Designing an antibody Fv against a Paenibacillus larvae sigma-70 region 4 protein

The target is an RNA polymerase sigma factor 70 region 4 type 2 domain-containing protein from Paenibacillus larvae, possibly just one domain of it: MEEQIRNDILHQAINQLKPKYRQIIIEFYFQEKPYKEIAQRLGLSQQALAQTLFRARKKLLHYFSKKWGRQTP

The starting antibody Fv is: VH: EVQLVQSGGGLVQPGRSLRLSCTASGFTSSKSAISWVRQAPGKGLEWVGFIRNKANGGTTEYAASVKGRFTISRDDSKSIAYLQMNSLKTEDTAVYYCTREDDVIDYWGQGTLVTVSS VL: DVVMTQSPLSLPVTPGEPASISCRSSQSLLQRIFSPRFDWYLQKPGQSPQLLIYLEVVRASGVPDRFSGSGSGTDFTLKISRVEAEDVGVYYCMQGFYDPPITFGPGTKVDIK

The predicted pose of the binder on its target:
């Protein structure tokens, strides 16, 4: 029950991301594409992609936390 | 130059208390989380706990091995973080490091040895 | 808790040759997304640990380009293209950040043959 609610809120939060951030999250975490493939498609170094992905994850956590209300430990 | 200077270690008997200090300079320490990491002699690194910055609520988290016995606090006006260690056990013997976290743990203090022995 | 493993635990090296250290985590999908750091630290003999690589692949300031990180999912690798004598020490992988506890790998001791 709570797992399903959490997954639903995660998908809602992903959909609030800017298209670039959303796509990178999907490619890396859900489609499991390697850094090299994603970076090449975007014309980025792998280091620049890693920093972009870090920012995308921070934004995702922000949206997730607001929708979840209170994060369980 | 970013620096974390530690003090307060020593030899104590089991059941006693000790307070470690971590003084920050060369950066705005109030915007950083401060973590404590320990290393038992000849062993690997073990996270002890952290204290978030004020913008993130100033809250603390602890490893299960120390929860209820250790308390992390900070005084942002003095750029100092503290680790209060109560009810010390021999397994708490370690070098204790404080660390700066600003999206990454990038600087470590020099380490302070705490020896808990009867 | 996230379990971190490293291999090898001991790595004798010859200066000038490449070296590789692997780290694996037991993270779930949510842990991977919300624990945005997978970092490498080097503890040289008698010193505090120092940041080497953060965010899986980003070299910290002042770290030579002979060090590189890579990985995907739960498998991460640190490579040294040409080992130098100053690279001796214990290498730790680490995960964590928003979802404590922070966890370290057991360490890989790199020594000169």
């Amino acid at each position: 029950m709570e797992e399903q609610i959490r997954n639903d809120i995660l998908h809602q939060a992903i959909n609030q991301l800017k298209p670039k951030y959303r796509q990178i999250i999907i490619e890396f975490y859900f489609q499991e594409k390697p850094y090299k493939e994603i970076a090449q498609r975007l014309g980025l170094s792998q280091q620049a992609l890693a920093q972009t992905l870090f920012r995308a994850r921070k934004k995702l956590l922000h949206y997730f936390s607001k929708k979840w209300g209170r994060q369980t430990p | 130059e970013v620096q974390l200077v530690q003090s307060g270690g020593g030899l104590v008997q089991p059941g006693r208390s000790l307070r470690l200090s971590c003084t920050a300079s060369g950066f705005t320490s109030s915007k950083s989380a401060i973590s404590w990491v320990r290393q038992a002699p000849g062993k690997g690194l073990e996270w002890v706990g952290f204290i978030r910055n004020k913008a993130n609520g100033g809250t603390t988290e602890y490893a299960a091995s120390v929860k209820g016995r250790f308390t992390i606090s900070r005084d942002d006006s003095k750029s100092i973080a503290y680790l209060q260690m109560n009810s010390l056990k021999t397994e708490d013997t370690a070098v204790y490091y404080c660390t700066r976290e600003d999206d990454v743990i990038d600087y470590w203090g020099q380490g302070t040895l705490v020896t808990v022995s009867s | 808790d996230v379990v971190m493993t490293q291999s090898p635990l001991s790595l004798p090296v010859t200066p000038g040759e490449p070296a590789s250290i692997s780290c694996r985590s037991s993270q779930s999908l949510l842990q991977r997304i919300f624990s945005p750091r997978f970092d490498w630290y080097l503890q040289k003999p008698g010193q505090s640990p120092q940041l080497l690589i953060y965010l899986e692949v980003v070299r910290a300031s002042g770290v030579p380009d002979r060090f590189s990180g890579s990985g995907s999912g739960t498998d991460f690798t640190l490579k040294i293209s040409r080992v130098e004598a100053e690279d001796v020490g214990v290498y730790y992988c680490m995960q964590g950040f928003y979802d404590p506890p922070i966890t370290f790998g057991p360490g890989t001791k790199v020594d000169i043959k």

The site is helical. It includes the target's hydrophobic and aromatic L10, F28, Y29, F30, Y35, A50, F54, L60, L61 and F64, its polar N7, Q46, Q47 and Q51, and its basic R6, R57 and K58. Residues are numbered sequentially along each chain, not by an antibody scheme. All structures and binding effects here come from computation rather than experiment.

Each candidate is made from, and compared with, the best design so far. At first that is the starting design, which has no reliable modelled position on the target.

Candidate 1, light-chain R32T/L55Q/V58N, underperforms in silico. It removes a positive charge from CDR-L1 and turns two hydrophobic CDR-L2 residues into amides. Neither version settles on the target, so contacts cannot explain the loss.

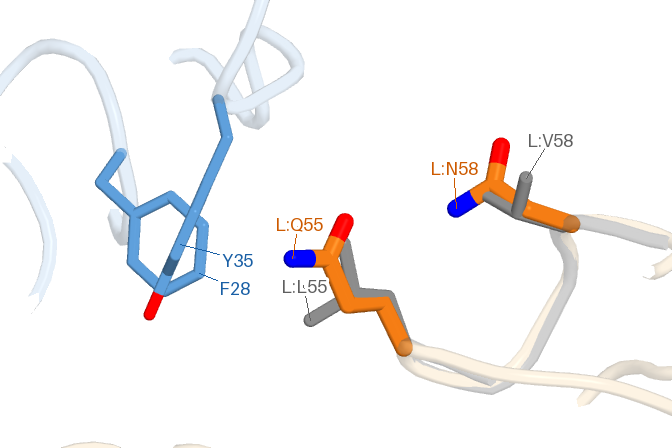
Light-chain L55Q/V58N with target F28 and Y35, showing old side chains in gray, new ones in orange and target residues in blue. Throughout, dashed lines are the polar contacts of just the one model drawn; the discussion ignores those that don't recur across predictions.

Candidate 2 carries light-chain L30A/Y54K, and predicted binding is essentially unchanged. Shortening a CDR-L1 leucine and replacing a framework tyrosine with lysine leaves the binding mode as uncertain as before, and neither substitution is kept.

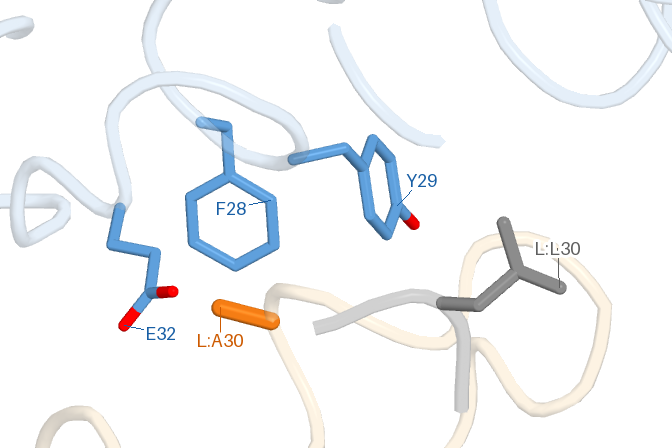
Light-chain L30A with target F28, Y29 and E32.

In candidate 3, heavy-chain D103L with light-chain L55V/V58L, predicted binding is weaker. CDR-H3 loses an acid and two CDR-L2 hydrophobes change shape, but there is no dependable complex to show which matters.

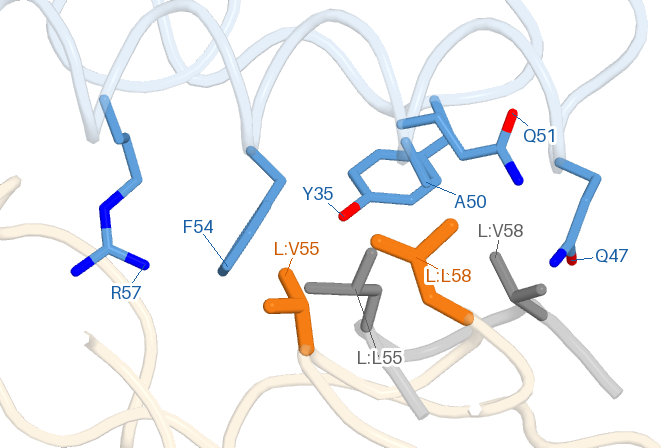
Light-chain L55V/V58L with target Y35, Q47, A50, Q51 and F54.

Candidate 4, light-chain Y54K/Y98R, performs about the same in silico and is set aside. Basic residues replace tyrosines in the framework and CDR-L3, and still no clear interface forms.

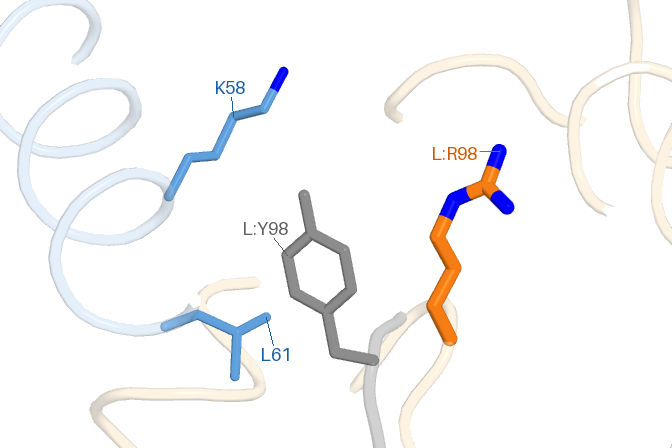
Light-chain Y98R with target K58 and L61.

Candidate 5 pairs heavy-chain D103L with light-chain L30T and is expected to hurt binding. Its placement is also unresolved. Both candidates containing heavy-chain D103L fall behind, which suggests the aspartate is useful, though neither changes it alone.

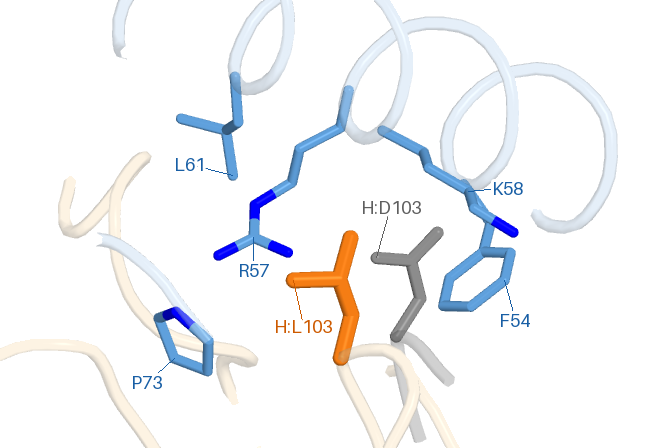
Heavy-chain D103L with target F54, R57, K58 and L61.

With candidate 6, light-chain L30I/P36L, predicted binding is far stronger, and this becomes the best design so far. A defined complex now appears, with both new CDR-L1 residues at the interface. Light-chain I30 rests against target R6 and L10. Light-chain L36 lies against target F54, R57 and K58 and makes a backbone hydrogen bond to R57.

Leucine suits a surface made of an aromatic ring and the aliphatic stems of basic side chains. Replacing proline also frees the backbone and restores an amide hydrogen, which may let the loop take a shape that fits. The substitutions arrive together, so neither can claim the gain alone, and both are carried forward.

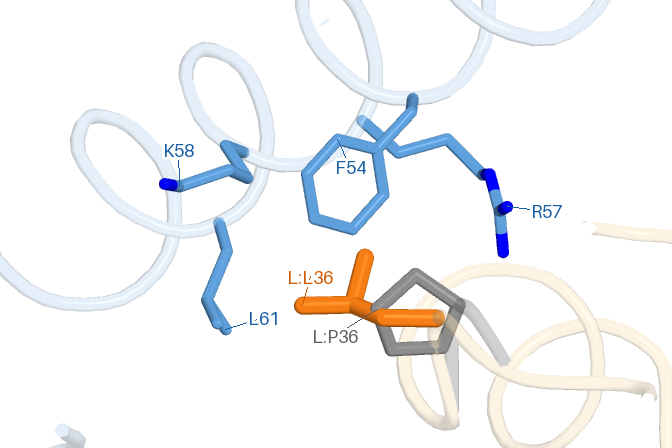
Light-chain P36L with target F54, R57, K58 and L61.

Candidate 7, light-chain V57A/V58I/G96D, underperforms in silico by a wide margin. Beforehand, light-chain V57 touches target Y35 and makes a backbone hydrogen bond to target Q47, which light-chain V58 also contacts. Afterward the complex is no longer well defined. Alanine may offer the tyrosine too little surface, and isoleucine may crowd the glutamine. Light-chain G96 has no consistent target contact, but an aspartate there could disturb CDR-L3.

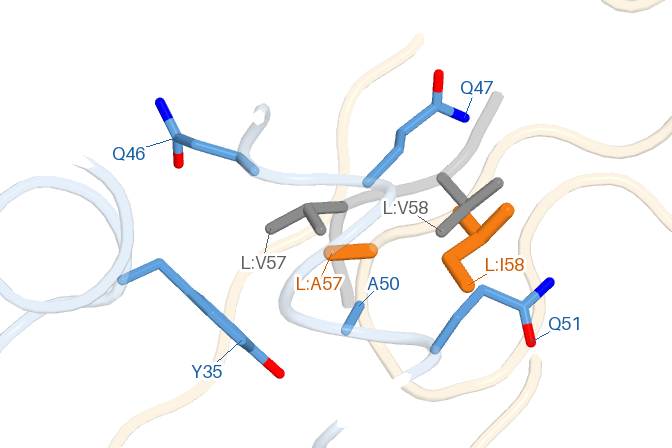
Light-chain V57A/V58I with target Y35, Q46, Q47, A50 and Q51.

Candidate 8 combines heavy-chain E101L with light-chain I30V/A60F, and predicted binding is reduced. Light-chain V30 still reaches target R6 but loses the contact that isoleucine makes with target L10. The other two positions make no lasting contact before or after. Valine is one carbon smaller, so lost hydrophobic reach is a plausible cause, although indirect effects of the other substitutions remain possible.

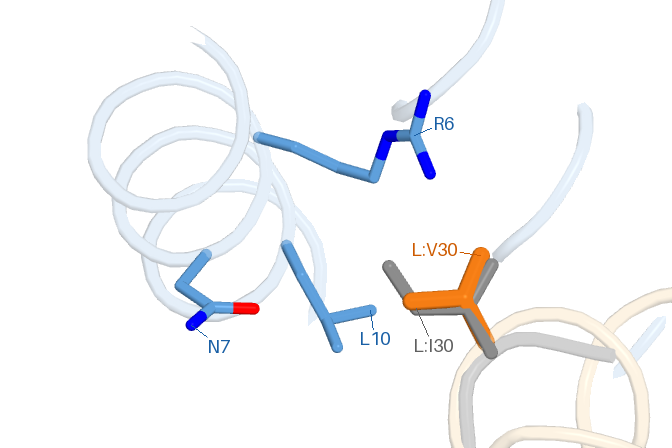
Light-chain I30V with target R6, N7 and L10.

For candidate 9, light-chain F34R/Y54G/E56M, predicted binding is much weaker, and the Fv has no reliable placement. In the best design so far, light-chain F34 nestles among target L10, L60, L61 and F64, a hydrophobic cluster poorly suited to arginine's charge. Light-chain E56 touches and hydrogen-bonds to target Y35, a bond methionine is unlikely to replace. Light-chain Y54 only grazes target Q51, but glycine could loosen the framework beside CDR-L2. Any of these may contribute.

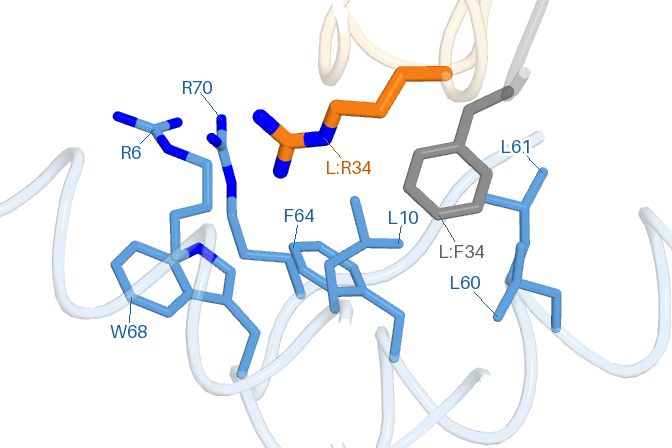
Light-chain F34R with target R6, L10, L60, L61 and F64.

Candidate 10, light-chain L29I/I33D, is expected to hurt binding severely. Light-chain L29 ordinarily leans on target Y29 and F30, while light-chain I33 meets target Y29 and makes a backbone hydrogen bond to target R57. The candidate retains no clear binding mode. Aspartate probably pays a desolvation cost beside the aromatic ring, and isoleucine's different branching may fit less well than leucine's.

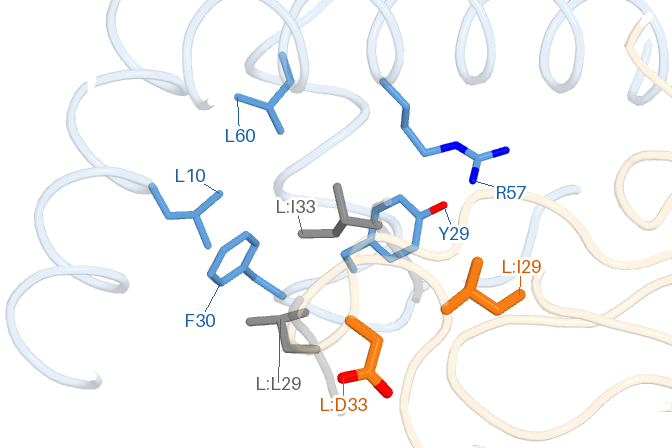
Light-chain L29I/I33D, overlaid on the earlier complex, with target L10, Y29, F30, R57 and L60.

Candidate 11 introduces light-chain L36E/L55F, and predicted binding is sharply reduced. The two leucines share target F54, with light-chain L36 also meeting target R57 and K58, and light-chain L55 meeting target A50 and Q51. Without them the modelled interface becomes uncertain. Glutamate might seem a natural partner for the basic residues, but it gives up nonpolar surface beside the ring. Phenylalanine may also be too bulky so close to the helix.

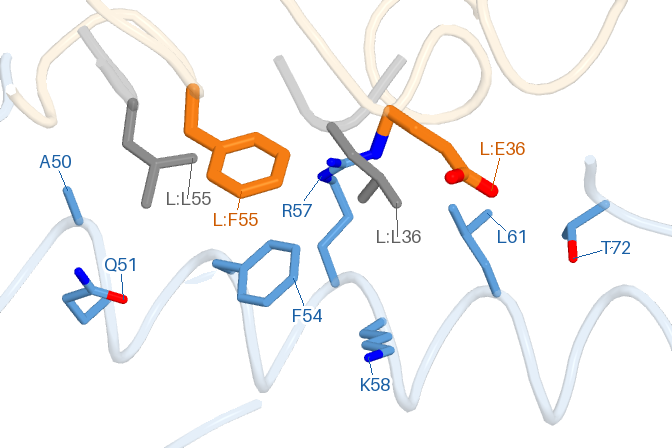
Light-chain L36E/L55F with target A50, Q51, F54, R57 and K58.

Candidate 12, light-chain F34Y/L36V, greatly underperforms in silico. Although both substitutions look conservative, the Fv loses its defined position. Tyrosine would bring a hydroxyl to the target's hydrophobic cluster around L10 and L61, and valine may be too short to span target F54, R57 and K58.

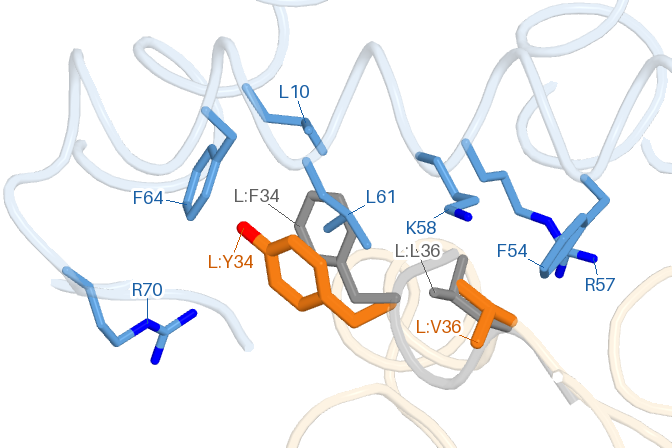
Light-chain F34Y/L36V with target L10, F54, R57, K58, L61 and F64.

Candidate 13, heavy-chain V104F/D106S with light-chain D99Q, outperforms candidate 6 in silico and becomes the best design so far. Heavy-chain V104 has no persistent target contact, whereas F104 reaches target Q51 and F54. Light-chain Q99 newly brushes target L61, and heavy-chain position 106 stays out of contact.

Elsewhere, heavy-chain D103 loses its contact with target F54, and light-chain E56 loses its hydrogen bond to target Y35. The new aromatic packing plausibly outweighs these losses, but it cannot be separated from the removal of two acids. All three substitutions are kept.

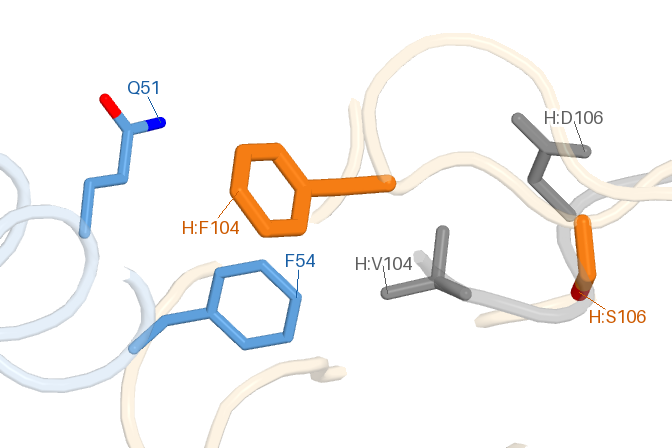
Heavy-chain V104F/D106S with target Q51 and F54.

In candidate 14, light-chain F34W/L36I, predicted binding is far weaker, and no dependable complex remains. Tryptophan may be too large for the place phenylalanine occupies among target L10, L60, L61 and F64. Isoleucine branches next to the backbone, as valine does, and may distort the loop where it hydrogen-bonds to target R57. Hydrophobicity alone appears insufficient for this pair of positions.

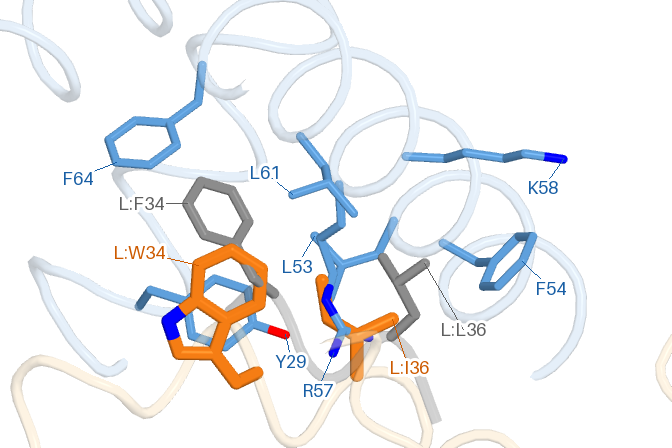
Light-chain F34W/L36I, overlaid on the earlier complex, with target Y29, F54, R57, K58, L61 and F64.

Candidate 15 joins heavy-chain A33Y to light-chain A60F, and predicted binding is improved, so both are kept. Neither position steadily touches the target before or after. However, heavy-chain D103 regains its contact with target F54 and forms a salt bridge with target K58. The larger side chains may act indirectly, perhaps with the CDR-H1 tyrosine helping to position CDR-H3. Light-chain A60F also appears in the underperforming candidate 8, so its own contribution is unclear.

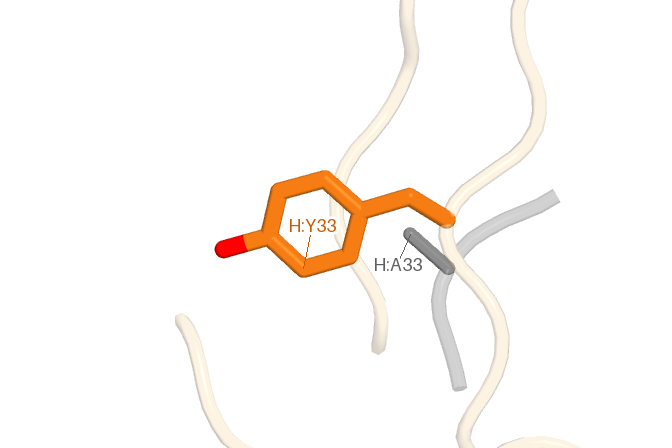
Heavy-chain A33Y, with no target residue near enough to draw.

Candidate 15 is the best design overall. It carries heavy-chain A33Y/V104F/D106S and light-chain L30I/P36L/A60F/D99Q. Its predicted binding is far stronger than the starting design's, though the interface is modelled with only moderate confidence.

Its sequence is: VH: EVQLVQSGGGLVQPGRSLRLSCTASGFTSSKSYISWVRQAPGKGLEWVGFIRNKANGGTTEYAASVKGRFTISRDDSKSIAYLQMNSLKTEDTAVYYCTREDDFISYWGQGTLVTVSS VL: DVVMTQSPLSLPVTPGEPASISCRSSQSLIQRIFSLRFDWYLQKPGQSPQLLIYLEVVRFSGVPDRFSGSGSGTDFTLKISRVEAEDVGVYYCMQGFYQPPITFGPGTKVDIK

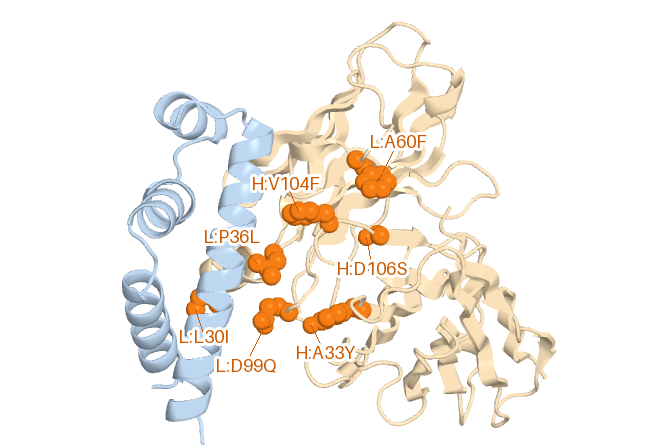
The final complex, with the target in pale blue, the Fv in pale orange and side chains that differ from the start as orange spheres.

Against this target, the predictions favor an interface led by a closely fitted, hydrophobic CDR-L1. On the light chain, that means phenylalanine at 34 for the target's L10, L60, L61 and F64 cluster, leucine at 36 against target F54 and R57, and an isoleucine at 30 that reaches target L10. Light-chain L29 and I33 cover target Y29, while light-chain R32, I33 and L36 hold target R57 through backbone hydrogen bonds. CDR-L2 extends the surface, with light-chain L55 over target A50, Q51 and F54, light-chain E56 and V57 at target Y35, and light-chain V58 at target Q47. From the heavy chain, the predictions favor an aromatic residue at 104 beside target F54 and an acid at 103 for target K58.

They disfavor designs that put charge at light-chain 33, 34 or 36, enlarge the ring at light-chain 34, use proline or a beta-branched residue at light-chain 36, shorten light-chain I30, or reshape the CDR-L2 hydrophobes. Because every candidate changes several residues at once, these preferences for single positions remain inferences.